Designing a minibinder for a bacterial haem-binding protein

The target is a bacterial haem-binding domain-containing protein, or possibly one domain of it.

Target sequence: MKWSLITLAVLFVGAQFIRPAKTNPPVEQAKAIGAEAPLPEQVASVFKRACNDCHSNETVWPWYSNVAPASWFVIDHVNHGRSHMNFSEWARYNPREAAELLEEICKEVKGGGMPLNSYLLLHPDAKLSDDDKQTLCDWASAERQRLALRSK

Starting binder, 89 residues: SKKLERLKKKRRKLLKEHYKYSYLFFKVLAKIKINMKKGPPAFPSSGAYFRQQDKDEMKLIGIFKITIKQTKANLKVEDEIEKEEKRLA

Predicted structure:
Amino acid sequence: MKWSLITLAVLFVGAQFIRPAKTNPPVEQAKAIGAEAPLPEQVASVFKRACNDCHSNETVWPWYSNVAPASWFVIDHVNHGRSHMNFSEWARYNPREAAELLEEICKEVKGGGMPLNSYLLLHPDAKLSDDDKQTLCDWASAERQRLALRSK
Amino acid sequence: SKKLERLKKKRRKLLKEHYKYSYLFFKVLAKIKINMKKGPPAFPSSGAYFRQQDKDEMKLIGIFKITIKQTKANLKVEDEIEKEEKRLA
Repeated sequence: MKWSLITLAVLFVGAQFIRPAKTNPPVEQAKAIGAEAPLPEQVASVFKRACNDCHSNETVWPWYSNVAPASWFVIDHVNHGRSHMNFSEWARYNPREAAELLEEICKEVKGGGMPLNSYLLLHPDAKLSDDDKQTLCDWASAERQRLALRSK
Repeated sequence: SKKLERLKKKRRKLLKEHYKYSYLFFKVLAKIKINMKKGPPAFPSSGAYFRQQDKDEMKLIGIFKITIKQTKANLKVEDEIEKEEKRLA
């Protein structure tokens, strides 16, 4: 028993020296989602509660983002979430790309792929009700239609 | 004492099981780290990456909870052994 506790303590202490960077790049509001067509209030609330930590440059870093191995998971989720889809840098997507991302938002939320279960363990307020999901999907559909009309 | 022998046998069994789950924990952790190094594929294929990482992270948490229960059980058995050794002294 004593050797198992010592081994675990050494591994835990050693893991704290693997510290991935935590950064929030600058946000230019003219380039963010909602700059051209403002988000409805409920949609903006969903983004803040459930999406923006991993899909924006305005991450609210939780306390466990400083403690390995949880920090490794959190920072990986943020880095790859931003790389996949970034609401703070929405202007870089052309209308076709934006339409595809909007469709993906609805599919992932309805299908239960997002928010991740590991995220929901520590962020229960990010759990989406059926009303949240429907409102988000209705907005995404309307925004896709708006983009299609604009590119006529 | 027969009681002390039973307690020491129980301790060995619990310790063996603890090592088994400790190994499983690090096996899953290594899988997660390897997949992080690879990263997600380009859209639209990236969904499978995020789902697999989420599944493995939840598995890791489950294994960790088991190891915590095992540590508590092991500490209780160590206390019982210590008490019995003092009684026999």

The target's site includes a largely hydrophobic N-terminal stretch (Met1, Ser4, Leu5, Leu8, Leu11) and a helical face where Trp72 and Phe73 lie beside the polar Asp76, His77, His80 and His84. It extends to Glu108 and a loop that runs through Met114 and Leu116 into a helix bearing Asn117 and Ser118. The binder meets this surface with two helices and the loop between them.

Every structure and binding outcome here is a computational prediction, not a measurement. Each trial makes a substitution in the best design so far and is compared with that design.

1. True or false: S22L strengthens predicted binding to the target. Result: True, predicted binding improves. Ser22, in the binder's first helix, has no steady contact with the target. Leu22 rests against the target's Leu8, and the binder's Tyr19 also settles against target Ser4. A nonpolar side chain probably suits this hydrophobic stretch better than a short, polar one. S22L is carried forward.

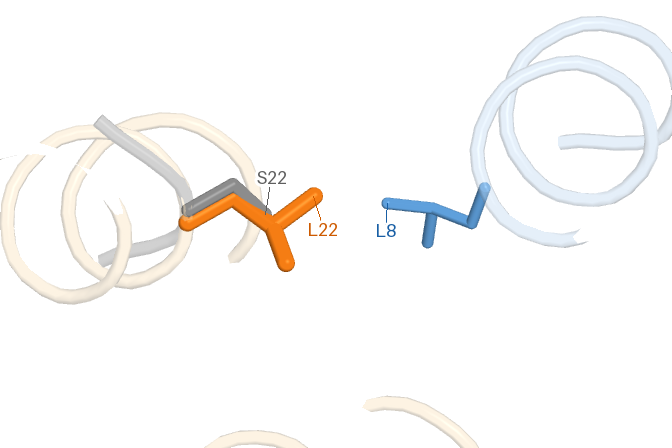
S22L and target Leu8, with the old side chain in gray, the new one in orange and the target residue in blue. Each close-up shows one of several predicted models, with close polar atoms joined by dashes; some don't hold up in repeat predictions, and the text doesn't count them.

2. Is the D54R variant a predicted improvement over the best design so far? Result: No, it's a step backward. Asp54, in the binder's second helix, lies against target Leu116 and Asn117 and hydrogen-bonds to the backbone and side chains of Asn117 and Ser118. With arginine, the complex cannot be modelled with confidence, so its contacts are unknown. A long, positive side chain is probably a poor substitute for a compact hydrogen-bond acceptor. Asp54 stays.

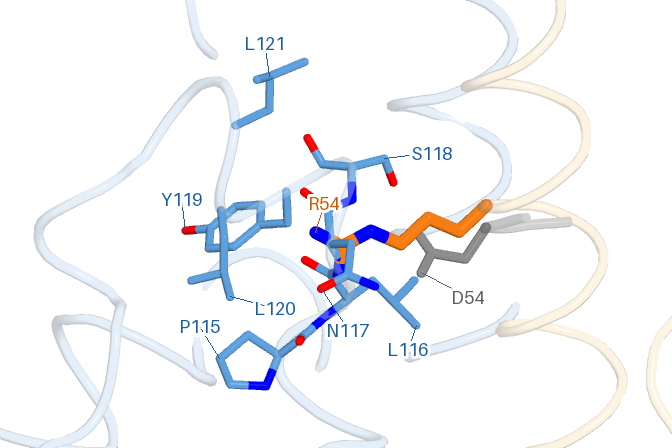
D54R, with the variant laid onto the earlier design's pose, beside target residues including Leu116, Asn117 and Ser118.

3. Does L29N make this a weaker binder in the prediction? Result: Yes, weaker. Leu29, in the binder's first helix, nestles against the target's Trp72 and Phe73. The asparagine variant has no reliable placement on the target. The likely cost is putting a polar amide where aromatic rings favor a hydrocarbon partner. Leu29 is retained.

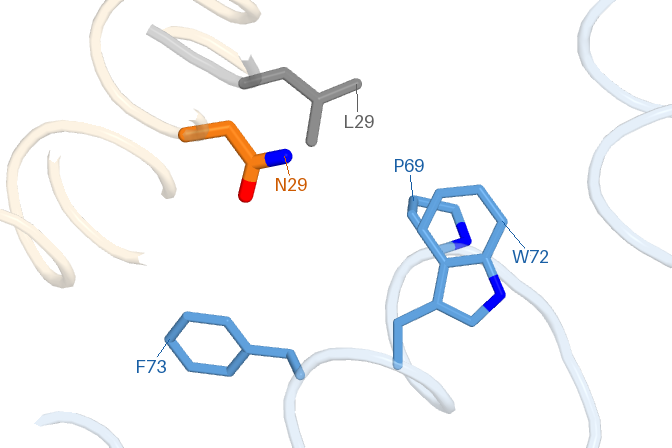
L29N with target Pro69, Trp72 and Phe73.

4. What's the predicted binding outcome of F50A? Result: An improvement. Phe50, in the binder's second helix, contacts target His80, His84 and Met114, whereas Ala50 touches Leu116. Binder Tyr49 now leans on target His80, and binder Glu57 on His77. In exchange, target His84 loses its contact with binder Phe43 and its hydrogen bond to Ser46, and binder Asp54 loses its bond to the Asn117 side chain. Removing the bulky ring may let the helix seat more comfortably. F50A is carried forward.

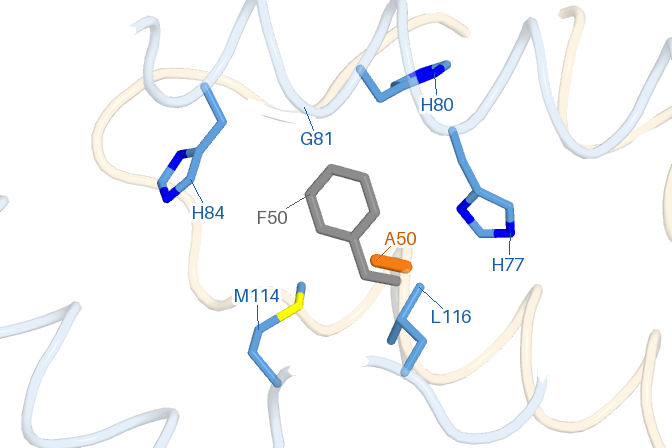
F50A among target residues including His77, His80, His84, Met114 and Leu116.

5. What happens to predicted affinity when N74G is introduced? Result: It holds steady. Asn74, well along the binder's second helix, sits against target Met1. Glycine only grazes that residue, and binder Tyr19 loses its packing with target Ser4. These contacts at the edge of the site seem to contribute little. Asn74 stays.

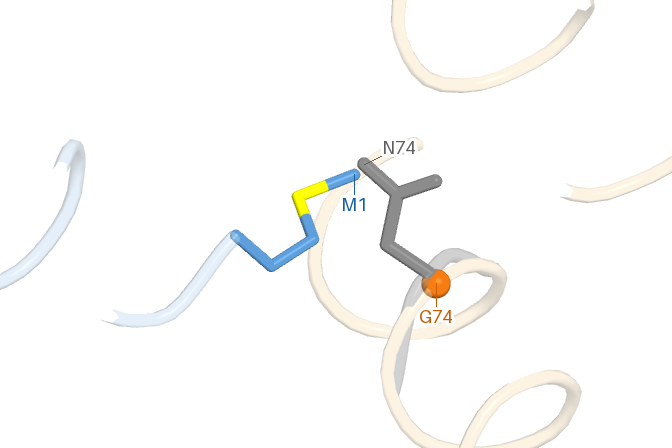
N74G with target Met1.

6. True or false: D54T strengthens predicted binding. Result: False; predicted binding gets weaker. The binder's Thr54 still touches target Leu116 and Asn117, but lacks aspartate's hydrogen bonds to the backbone of Asn117 and Ser118 and to the Ser118 side chain. A new bond from binder Glu57 to Ser118 does not compensate. Together with D54R, this suggests that the position needs aspartate's carboxylate, a classic partner for the exposed backbone NH groups at the start of a helix. Asp54 is retained.

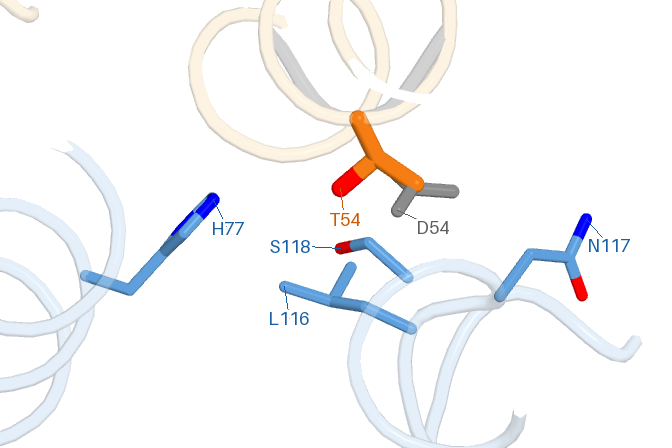
D54T with target His77, Leu116, Asn117 and Ser118.

7. Is the Q53W variant an improvement in modelled binding? Result: No, it's a large step backward. Gln53, in the binder's second helix, only brushes target Asp76 and His77. Tryptophan presses against both and against His80, and the binder shifts. Some contacts form elsewhere, including hydrogen bonds to target Asn117 and Ser118, but binder Leu22 and Phe26 lose target Leu8, and Phe26 also loses Leu11. The large ring may act as a wedge that lifts the first helix off these leucines. Gln53 stays.

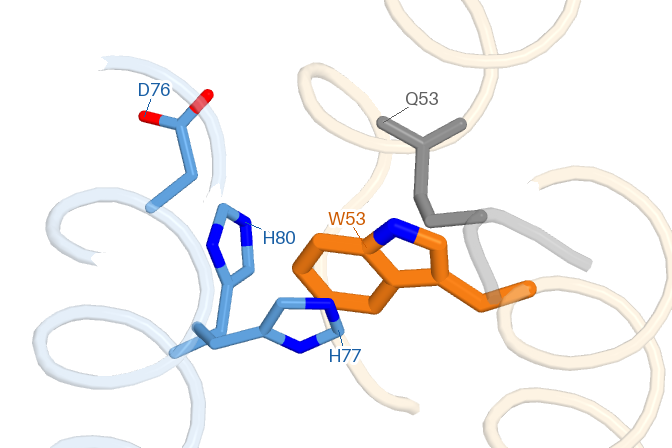
Q53W with target Asp76, His77 and His80.

8. Does F43H weaken predicted binding? Result: No, it is essentially unchanged. Phe43, in the binder's loop, touches target Glu97 and Leu101 in the best design so far. Histidine finds no lasting partner, while binder Ser46 regains its hydrogen bond to target His84. Either the phenyl ring adds little or that bond offsets its loss. The substitution is not kept.

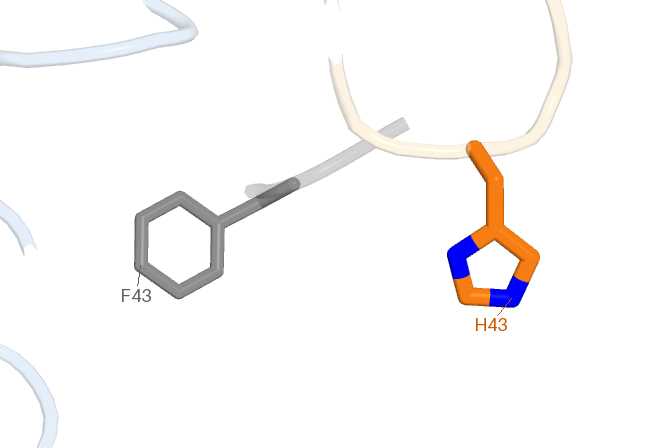
F43H, with the old binder laid onto the new pose and no target residue close enough to draw.

9. What's the computed binding outcome of F43N? Result: No meaningful shift. Asparagine in the binder's loop also gives up target Glu97 and Leu101, this time with no gain elsewhere. The simplest reading of both variants is that the contacts of Phe43 are dispensable. With no advantage to the change, Phe43 stays.

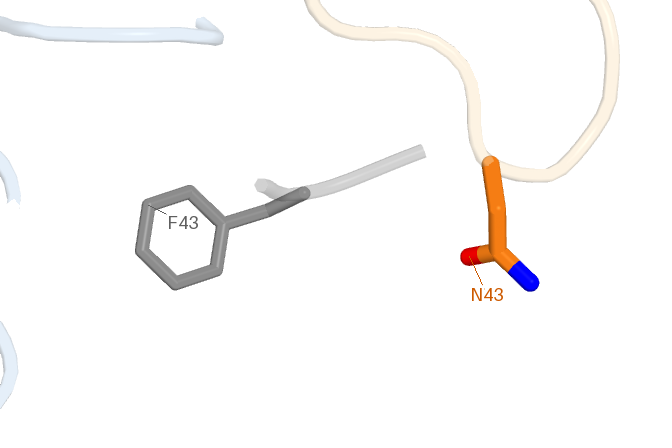
F43N, with the old binder laid onto the new pose and no target residue near enough to show.

10. What happens to predicted affinity when L15V is introduced? Result: It stays about level. Leu15, in the binder's first helix, lies against target Met1, and so does the smaller valine. Binder His18 gains contact with Met1, and binder Thr71 with target Leu5, without a clear benefit. Either hydrophobic side chain appears adequate here. Leu15 is retained.

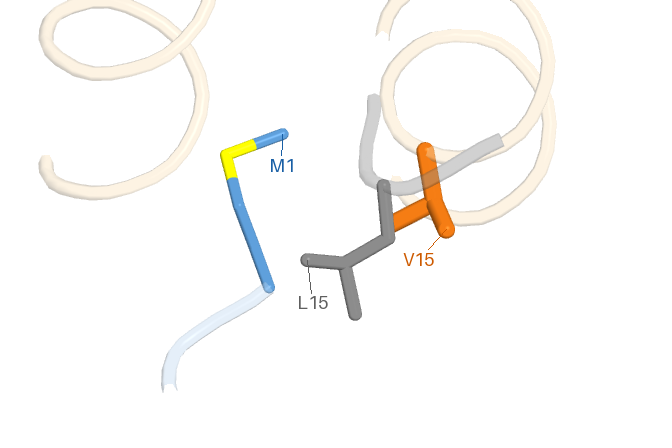
L15V with target Met1.

11. True or false: Q70N strengthens predicted binding. Result: True, it improves. Gln70, in the binder's second helix, makes no consistent target contact, and the shorter asparagine only skims target Met1. Meanwhile, binder His18 comes to rest against target Met1 and Ser4 and hydrogen-bonds to Ser4, while binder Phe26 loses target Leu11. The new side chain's own contact does not explain the gain, which may come indirectly from a better fit around the target's N-terminus. Q70N is carried forward.

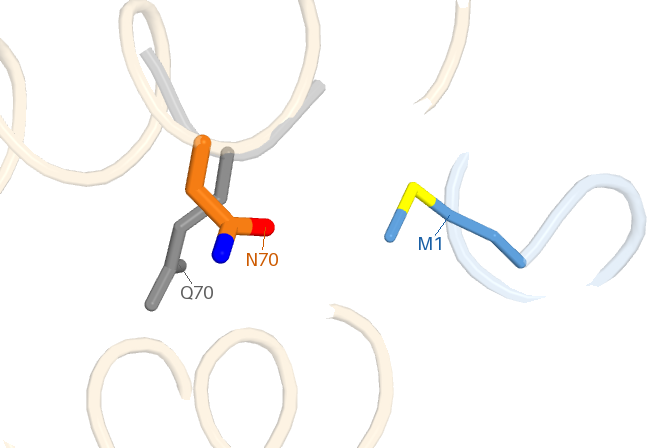
Q70N with target Met1.

12. Is the L29P variant a predicted improvement over the best design so far? Result: No, it's a large step backward. The binder's Leu29 contacts target Phe73, but proline keeps no stable contact and the binder moves. Its Lys33 and Met36 lose target Trp72, and Met36 also loses Phe73, while new contacts appear with target Pro20, Thr23 and Asn79. As with L29N, a good partner for the aromatic patch is gone, and proline probably distorts the first helix as well. Leu29 stays.

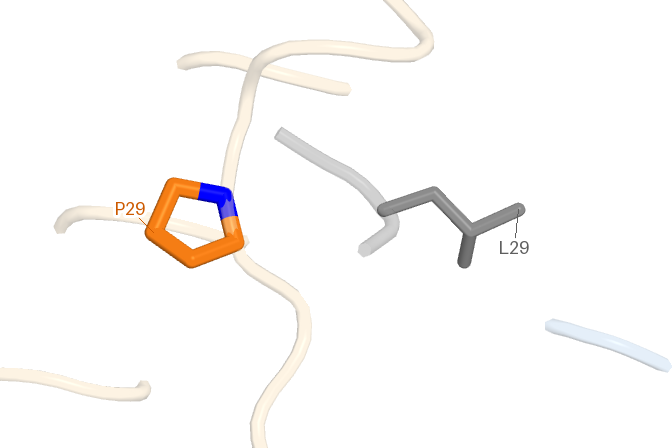
L29P, with the old binder laid onto the new pose and no target residue close enough to draw.

13. Does Y49R make this a weaker binder in the prediction? Result: Yes, weaker. Tyr49, in the binder's second helix, hydrogen-bonds to target Asp76 and lies against His80. Arginine forms a salt bridge with Asp76 and both touches and hydrogen-bonds to His80. Nearby, binder Phe43 and Ser45 gain contacts, while Ser46 loses its packing with target His84. These contacts do not readily explain the decline; perhaps confining a flexible, charged side chain costs more than its bonds return. Tyr49 is retained.

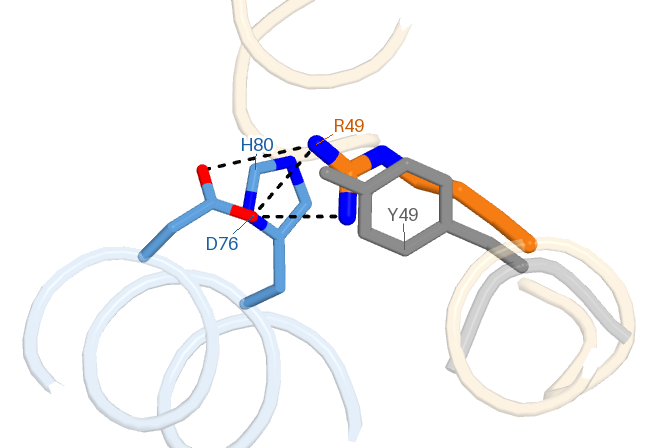
Y49R with target Asp76 and His80.

14. What's the predicted binding outcome of I32F? Result: A large reduction. Isoleucine and phenylalanine at this position in the binder's first helix both contact target Phe73, but their neighbors rearrange. Binder Lys33 loses target Trp72, binder Met36 loses Phe73 and Asp76, and binder Ile34 meets those target residues instead. The larger ring probably disturbs the way the helix fits the aromatic patch. Ile32 stays.

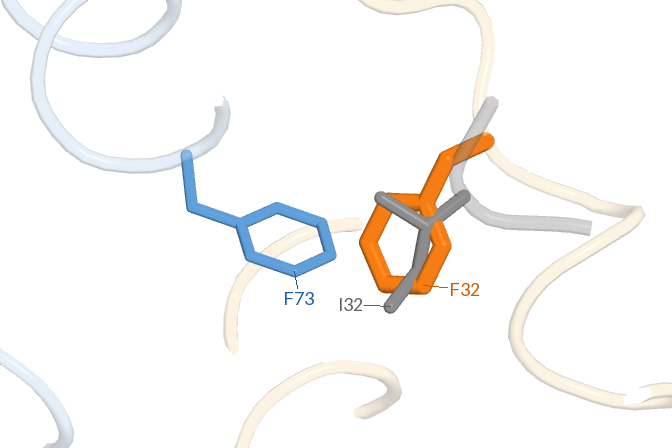
I32F with target Phe73.

15. What happens to predicted affinity when A50Q is introduced? Result: It falls. The binder's Ala50 touches target Leu116. Glutamine trades that contact for a hydrogen bond to target His77, and binder His18 loses its packing with target Ser4. Since both the aromatic phenylalanine and the polar glutamine fare worse than alanine, small size seems to be what matters here. Ala50 is retained.

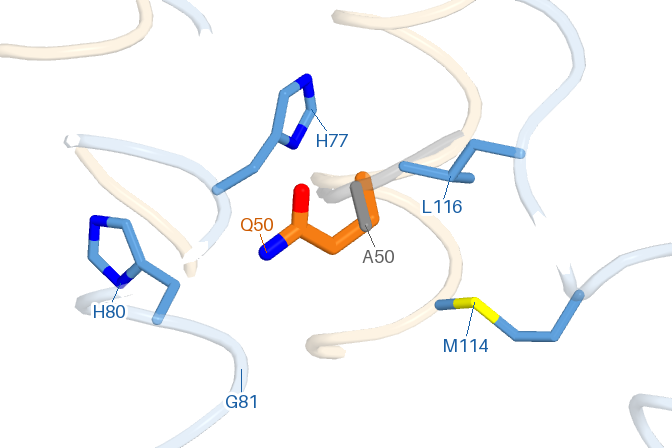
A50Q among target residues including His77, His80, Met114 and Leu116.

The best design overall is S22L/F50A/Q70N. It is predicted to bind far better than the starting design, and its interface is modelled with confidence.

Final sequence: SKKLERLKKKRRKLLKEHYKYLYLFFKVLAKIKINMKKGPPAFPSSGAYARQQDKDEMKLIGIFKITIKNTKANLKVEDEIEKEEKRLA

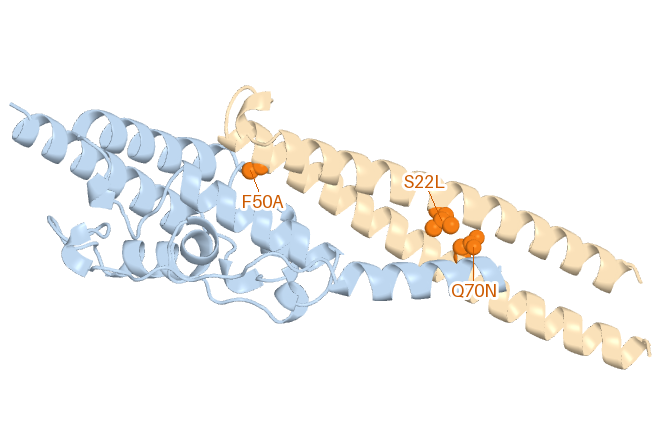
The whole final complex, with the target in pale blue, the binder in pale orange and the side chains that differ from the start as orange spheres.

On the binder's first helix, the predictions favor hydrophobic side chains of the right size: Leu22 against target Leu8, and Leu29 and Ile32 against target Phe73. On the second helix, they favor a small alanine at 50 beside target Leu116, tyrosine at 49 against target Asp76 and His80, and aspartate at 54 to hydrogen-bond with target Asn117 and Ser118. Asparagine is preferred to glutamine at 70, perhaps indirectly. The modelled interface also includes binder Lys33 and Met36 on the aromatic patch, a salt bridge from Arg51 to target Glu108 and a hydrogen bond from Glu57 to target His77, though no trial tests those positions.

Binder positions 15, 43 and 74 tolerate the substitutions tried. The predictions disfavor asparagine or proline at 29, bulky rings at 32 and 53, larger side chains at 50, arginine at 49 and loss of the carboxylate at 54. They favor side chains that preserve the fit of both helices over those that merely add local contacts.